A binder for this site on the DUF4357 domain-containing protein from Streptomyces must engage a surface that water already solvates well. Arginines project from a strand, a loop and a helix, and the remainder offers mostly amides and other polar groups, with only a small hydrophobic patch. The chemical problem is to pair these groups precisely enough to repay the cost of displacing that water.

The target sequence is: MRRRRAPNATPGPAVPHGPLGGLLQAGLLSASTELTFHQRRANRRGRAVITAEDRLIVDGHASPSPSPSKAAEAITGNVINGWTLWHLPDGRTLDGLRREHQRDDPHN

The starting design, an 81-residue minibinder, is: SLKELLIKKSKAMLKAMEDFKKENPDVNSLEPSFKDEYEVLKKLLEIVKNTDDEEKIKSLMGDFLDAMDRFKEMVKKVLAQ

All structures and outcomes here come from prediction rather than measurement. Each step edits the template, meaning the best design so far, and is judged against it. Edited positions always belong to the binder, which meets the target mainly through its second and third helices.

The first step, Asp63→Thr, is predicted to leave the template the better binder. From helix 3, Asp63 forms a salt bridge with target Arg44 and hydrogen bonds with target Gln39 and Asn78. The variant cannot be placed reliably on the target, plausibly because a neutral, branched side chain cannot serve these partners as a carboxylate does.

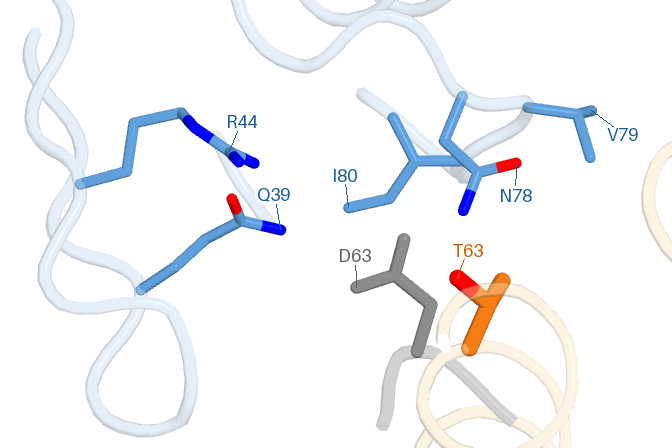
Asp63→Thr is shown near target Gln39, Arg44 and Asn78, with the old side chain gray, the new one orange and target residues blue. In every panel, a dashed line is a polar contact in that particular model; the text counts only contacts that most of the models share.

With Ser33→His, the modelled complex seems more loosely bound. Ser33, in helix 2, hydrogen-bonds to target Asp95 and lies close against it. No dependable arrangement emerges for histidine, whose ring may be too bulky for this approach.

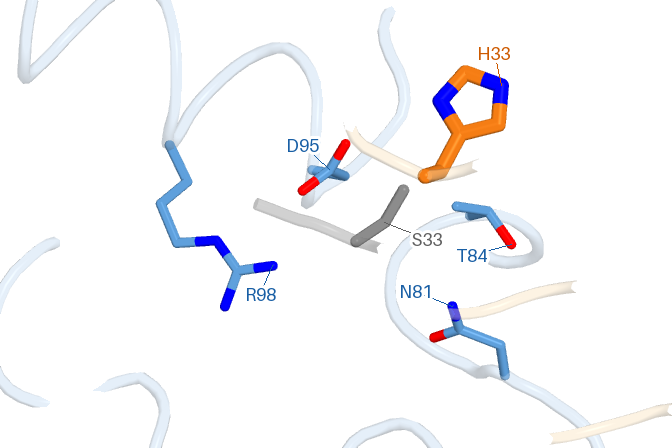
Ser33→His is shown with target Asn81, Thr84, Asp95 and Arg98.

Asp69→Glu moves predicted binding essentially nowhere, and the template stands. The aspartate in helix 3 forms a salt bridge with target Arg41, whereas glutamate makes no persistent contact, which suggests that this bridge contributes little.

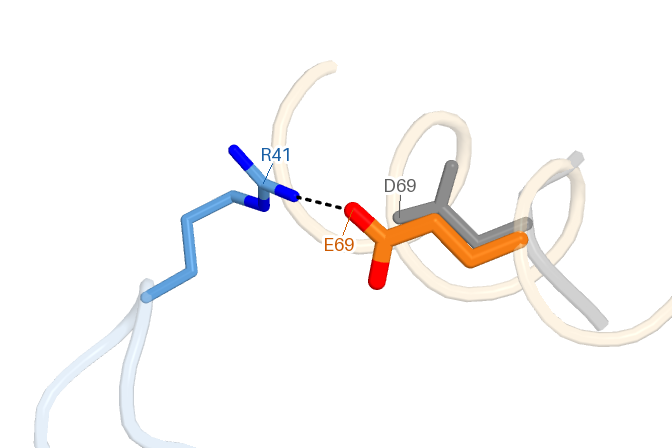
Asp69→Glu is shown with target Arg41.

Ser59→Asn counts as a loss for predicted binding. The serine, in helix 3, hydrogen-bonds to target Arg44 and Asn78. Asparagine is also polar, but its larger amide may not fit the same geometry, and the variant's placement is uncertain.

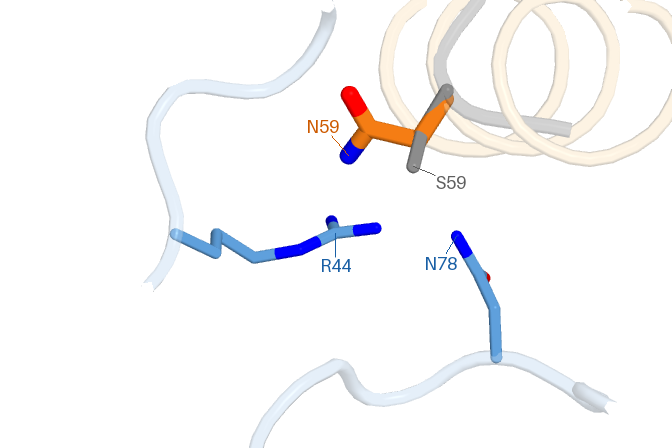
Ser59→Asn is shown with target Arg44 and Asn78.

If Lys56→His is made, the template is expected to remain the stronger binder. Lys56 reaches from helix 3 to hydrogen-bond with target Asn78 and the backbone of target Gly77. Histidine probably lacks that reach, although no trustworthy structure is available to show it.

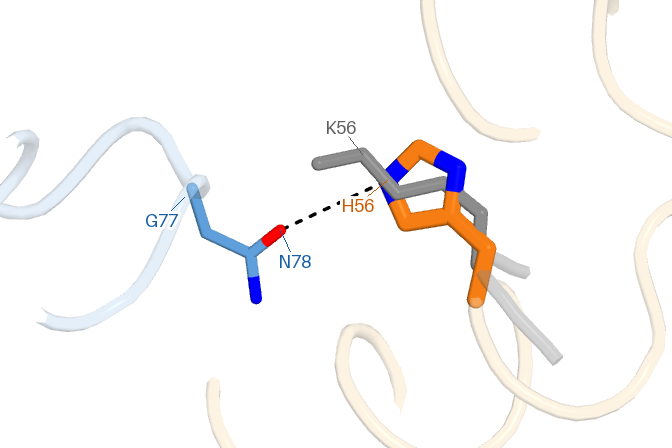
Lys56→His is shown with target Gly77 and Asn78.

With Lys56→Met/Asp63→Asn, the computed association appears weaker. Methionine cannot donate the lysine's hydrogen bonds, and asparagine lacks the charge that pairs with target Arg44. The binding mode is unresolved, and either edit or both could be responsible.

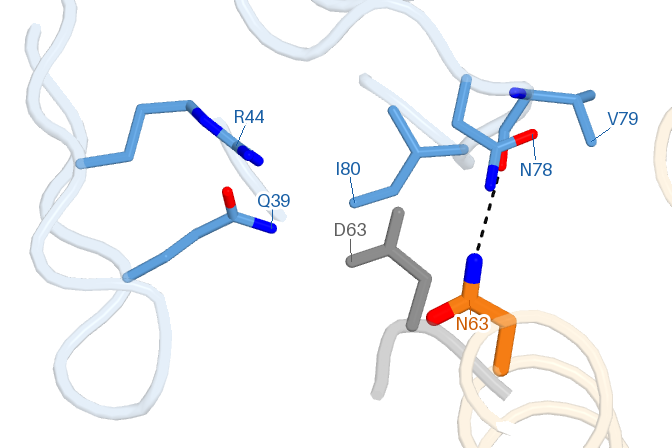
Asp63→Asn is shown with target Gln39, Arg44 and Asn78.

Lys43→Trp pushes predicted binding downward. Lys43, in helix 2, rests against target Val79. Tryptophan offers more nonpolar surface but yields no convincing complex, perhaps because a rigid indole cannot settle where a flexible chain does.

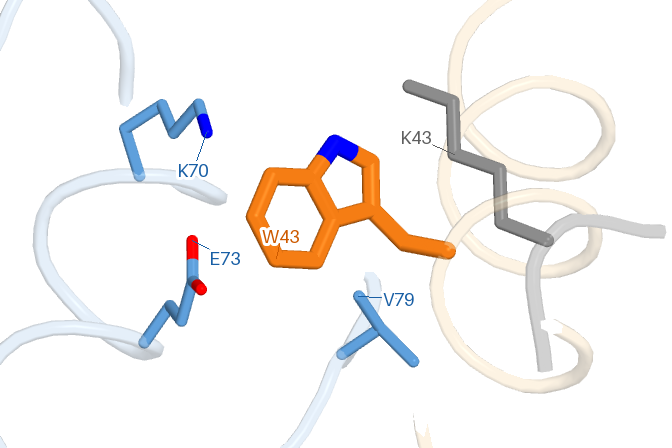
Lys43→Trp is shown with target Lys70, Glu73 and Val79.

Asp36→Ser/Lys56→Ile ranks as a setback for modelled binding. The pair removes both the helix 2 carboxylate that bridges to target Arg98 and the amine that engages target Gly77 and Asn78. The new contacts cannot be assigned, nor the effects of the two edits separated.

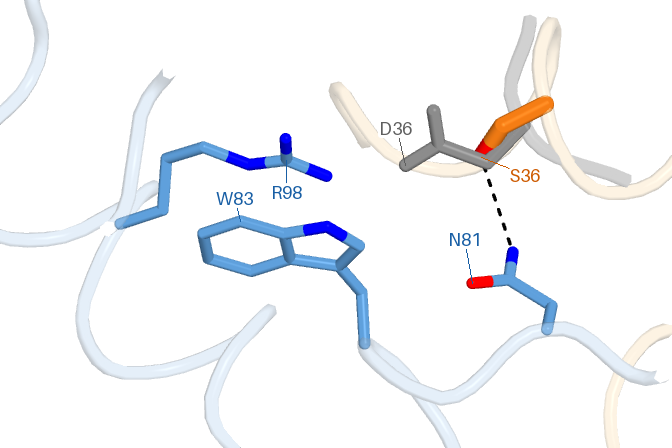
Asp36→Ser is shown with target Asn81, Trp83 and Arg98.

Once Arg70→Ala is made, the template is predicted to be outperformed by a wide margin. Arg70, in helix 3, touches and hydrogen-bonds to target Thr84, and alanine keeps only the packing. Elsewhere, binder Asp63 gains contact with target Ile80, while binder Glu37 loses its hydrogen bond to Thr84. These changes hardly explain so large a gain, which may instead reflect removing a bulky cation from an arginine-rich interface. The variant becomes the template.

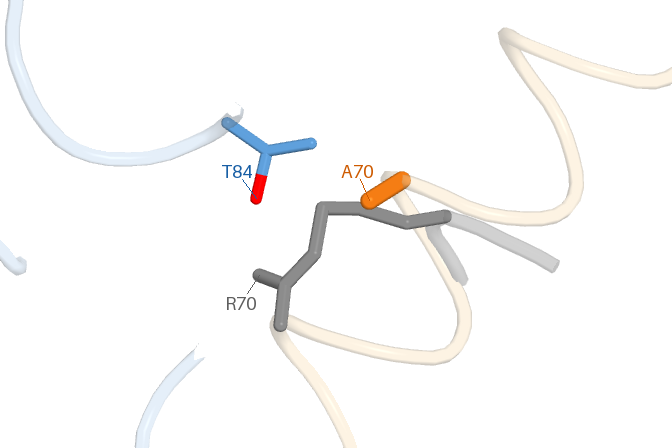
Arg70→Ala is shown with target Thr84.

With Leu65→Asp, the modelled complex seems far more loosely bound. Leu65, in helix 3, lies against target Arg41. Although aspartate offers a complementary charge, the variant finds no well-defined position, suggesting that Arg41 needs nonpolar support here.

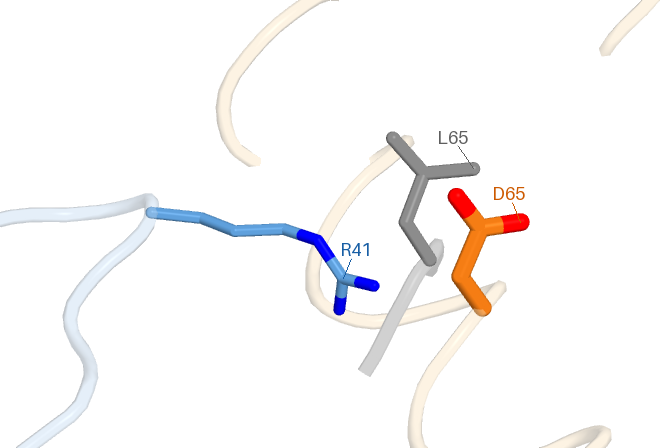
Leu65→Asp is shown with target Arg41.

Asp66→Glu drives predicted binding sharply downward. Asp66, also in helix 3, forms a salt bridge with target Arg41, whereas the glutamate variant has no reliable fit. Since the charge is unchanged, the extra methylene presumably misplaces the carboxylate.

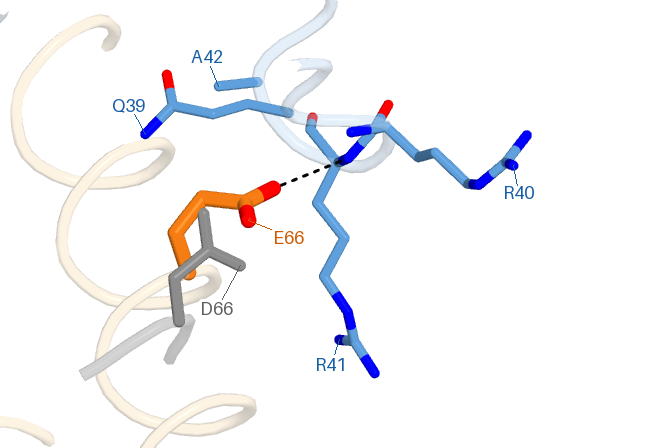
Asp66→Glu is shown with target Gln39, Arg40, Arg41 and Ala42.

Glu37→Arg amounts to a heavy loss for computed binding. In this template, Glu37 hydrogen-bonds from helix 2 to target Asn81. Arginine replaces an acceptor with a longer, positive donor that probably suits this cationic site poorly, and its contacts remain undetermined.

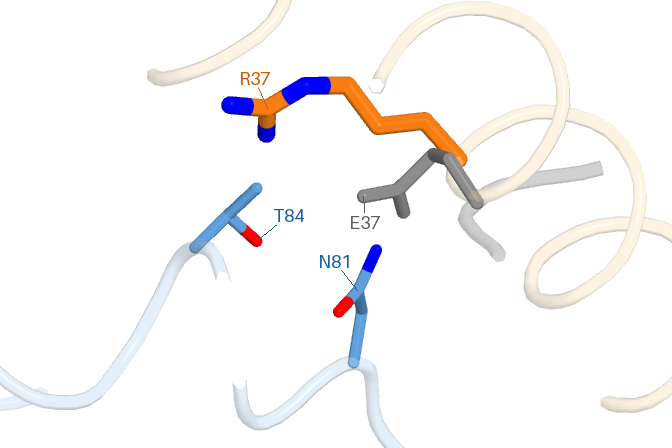
Glu37→Arg is shown with target Asn81 and Thr84.

If Asp63→His goes ahead, the template is expected to be much the better binder. The aspartate holds target Gln39, Arg44 and Asn78 and now also touches Ile80. Histidine, like the earlier replacements, gives no credible complex, consistent with a need for a compact negative group.

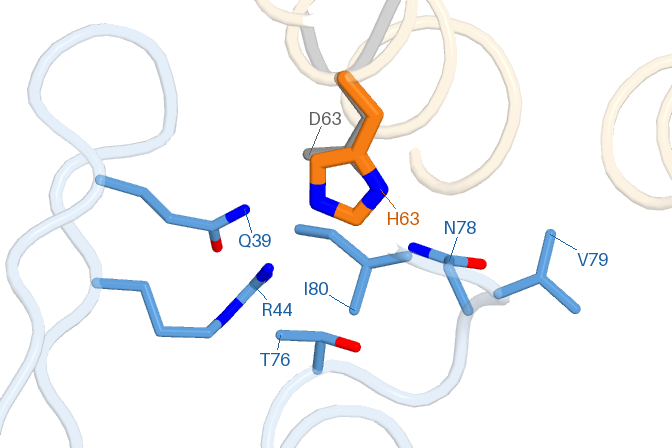
Asp63→His is shown with target Gln39, Arg44, Asn78 and Ile80.

With Gly62→Asp, the predicted complex seems more tightly bound. Glycine only grazes target Arg41, whereas aspartate packs against it, although binder Asp63 loses its contact with target Ile80. No salt bridge appears at position 62, so the gain may come from added surface, general charge complementarity or a steadier helix 3. The edit joins Ala70 in the template.

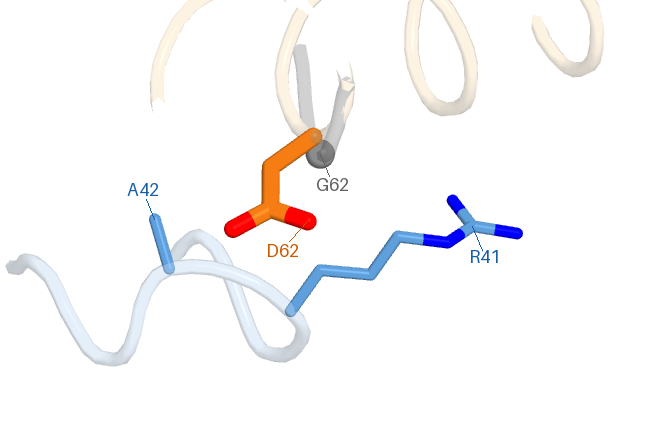
Gly62→Asp is shown with target Arg41 and Ala42.

Leu44→Asn/Lys77→Arg pushes modelled binding upward. In helix 2, Leu44 scarcely reaches target Val79, while asparagine hydrogen-bonds to its backbone. In helix 3, arginine turns the lysine's marginal contact with target Arg99 into packing, despite their like charges. Binder Glu37 regains its bond to target Thr84 and binder Asp62 meets target Ala42, while binder Ser33 and Ile47 lose their packing against target Asp95 and Val79, respectively. Neither edit can be credited alone, and both are carried forward.

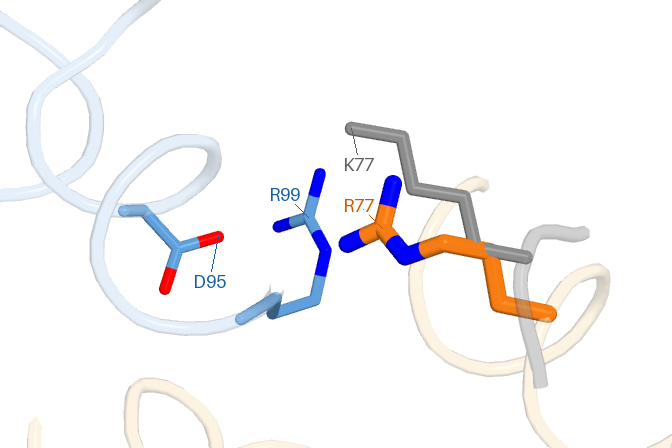
Lys77→Arg is shown with target Asp95 and Arg99.

Glu37→Asp/Asp62→Tyr is best called neutral for predicted binding. The shorter acid keeps a hydrogen bond to target Asn81 but loses its packing there and its bond to target Thr84. Tyrosine covers target Arg41 and Ala42 as aspartate does. Binder Ser33 gains a bond to Asn81, and binder Lys43 leaves target Val79. Both edits may be tolerated, or their effects may cancel, and neither is retained.

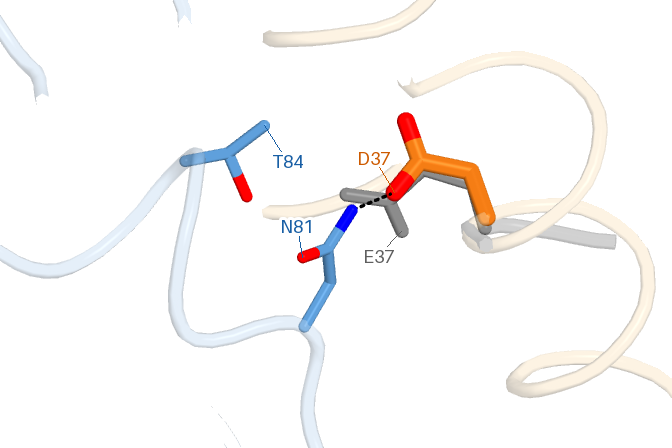
Glu37→Asp is shown with target Asn81 and Thr84.

If Arg77→Tyr is made, the variant is predicted to match the template as a binder. Tyrosine still lies against target Arg99, removes the like-charge pairing and hydrogen-bonds to target Arg103. Binder Ser33 and Asp63 also gain contacts, but binder Glu37 loses its packing against target Asn81 and its bond to target Thr84. The exchanges apparently balance, and the template is kept.

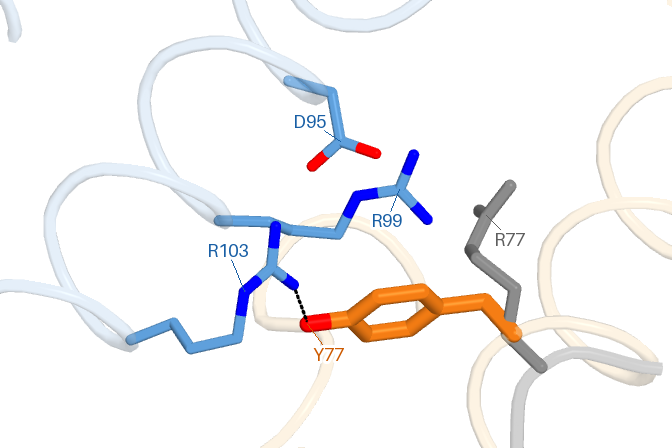
Arg77→Tyr is shown with target Asp95, Arg99 and Arg103.

The best design overall therefore carries Leu44→Asn/Gly62→Asp/Arg70→Ala/Lys77→Arg. It is predicted to bind far better than the starting design, and its interface is modelled with confidence.

Its sequence is: SLKELLIKKSKAMLKAMEDFKKENPDVNSLEPSFKDEYEVLKKNLEIVKNTDDEEKIKSLMDDFLDAMDAFKEMVKRVLAQ

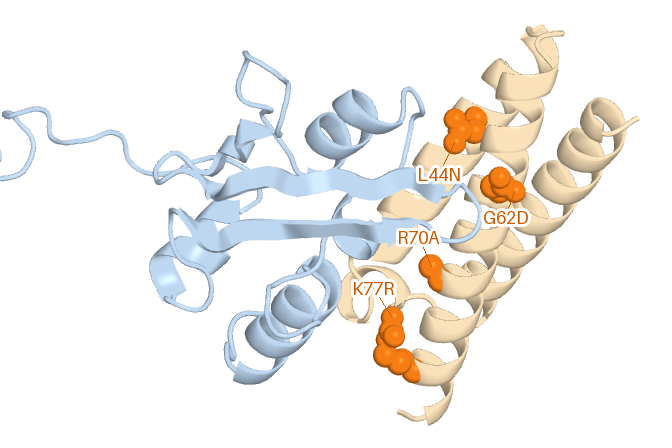
The final complex is shown with the target pale blue, the binder pale orange and the side chains that differ from the start as orange spheres.

Taken together, the predictions favor a binder that meets this target's arginines with precisely placed carboxylates. Helix 3 calls for Asp63 against target Gln39, Arg44 and Asn78, and for Asp66 and nonpolar Leu65 against target Arg41, with long Lys56 and small Ser59 bonding to Asn78. Helix 2 favors a small polar residue at 33 near target Asp95, an acid at 37 near target Asn81 and a flexible chain at 43 beside target Val79. Binder Asp36 and Val40 also sit in the interface, though neither is tested alone.

The predictions further prefer alanine to arginine at binder position 70, aspartate to glycine at 62, and Asn44 together with Arg77, while glutamate at 69 and tyrosine at 77 are tolerated. They argue against bulky rings at 33 and 43, a shorter residue at 56, arginine at 37 and loss of the charge at 63. Negative charge is no general remedy, since an acid at 65 or a longer one at 66 is predicted to weaken binding severely.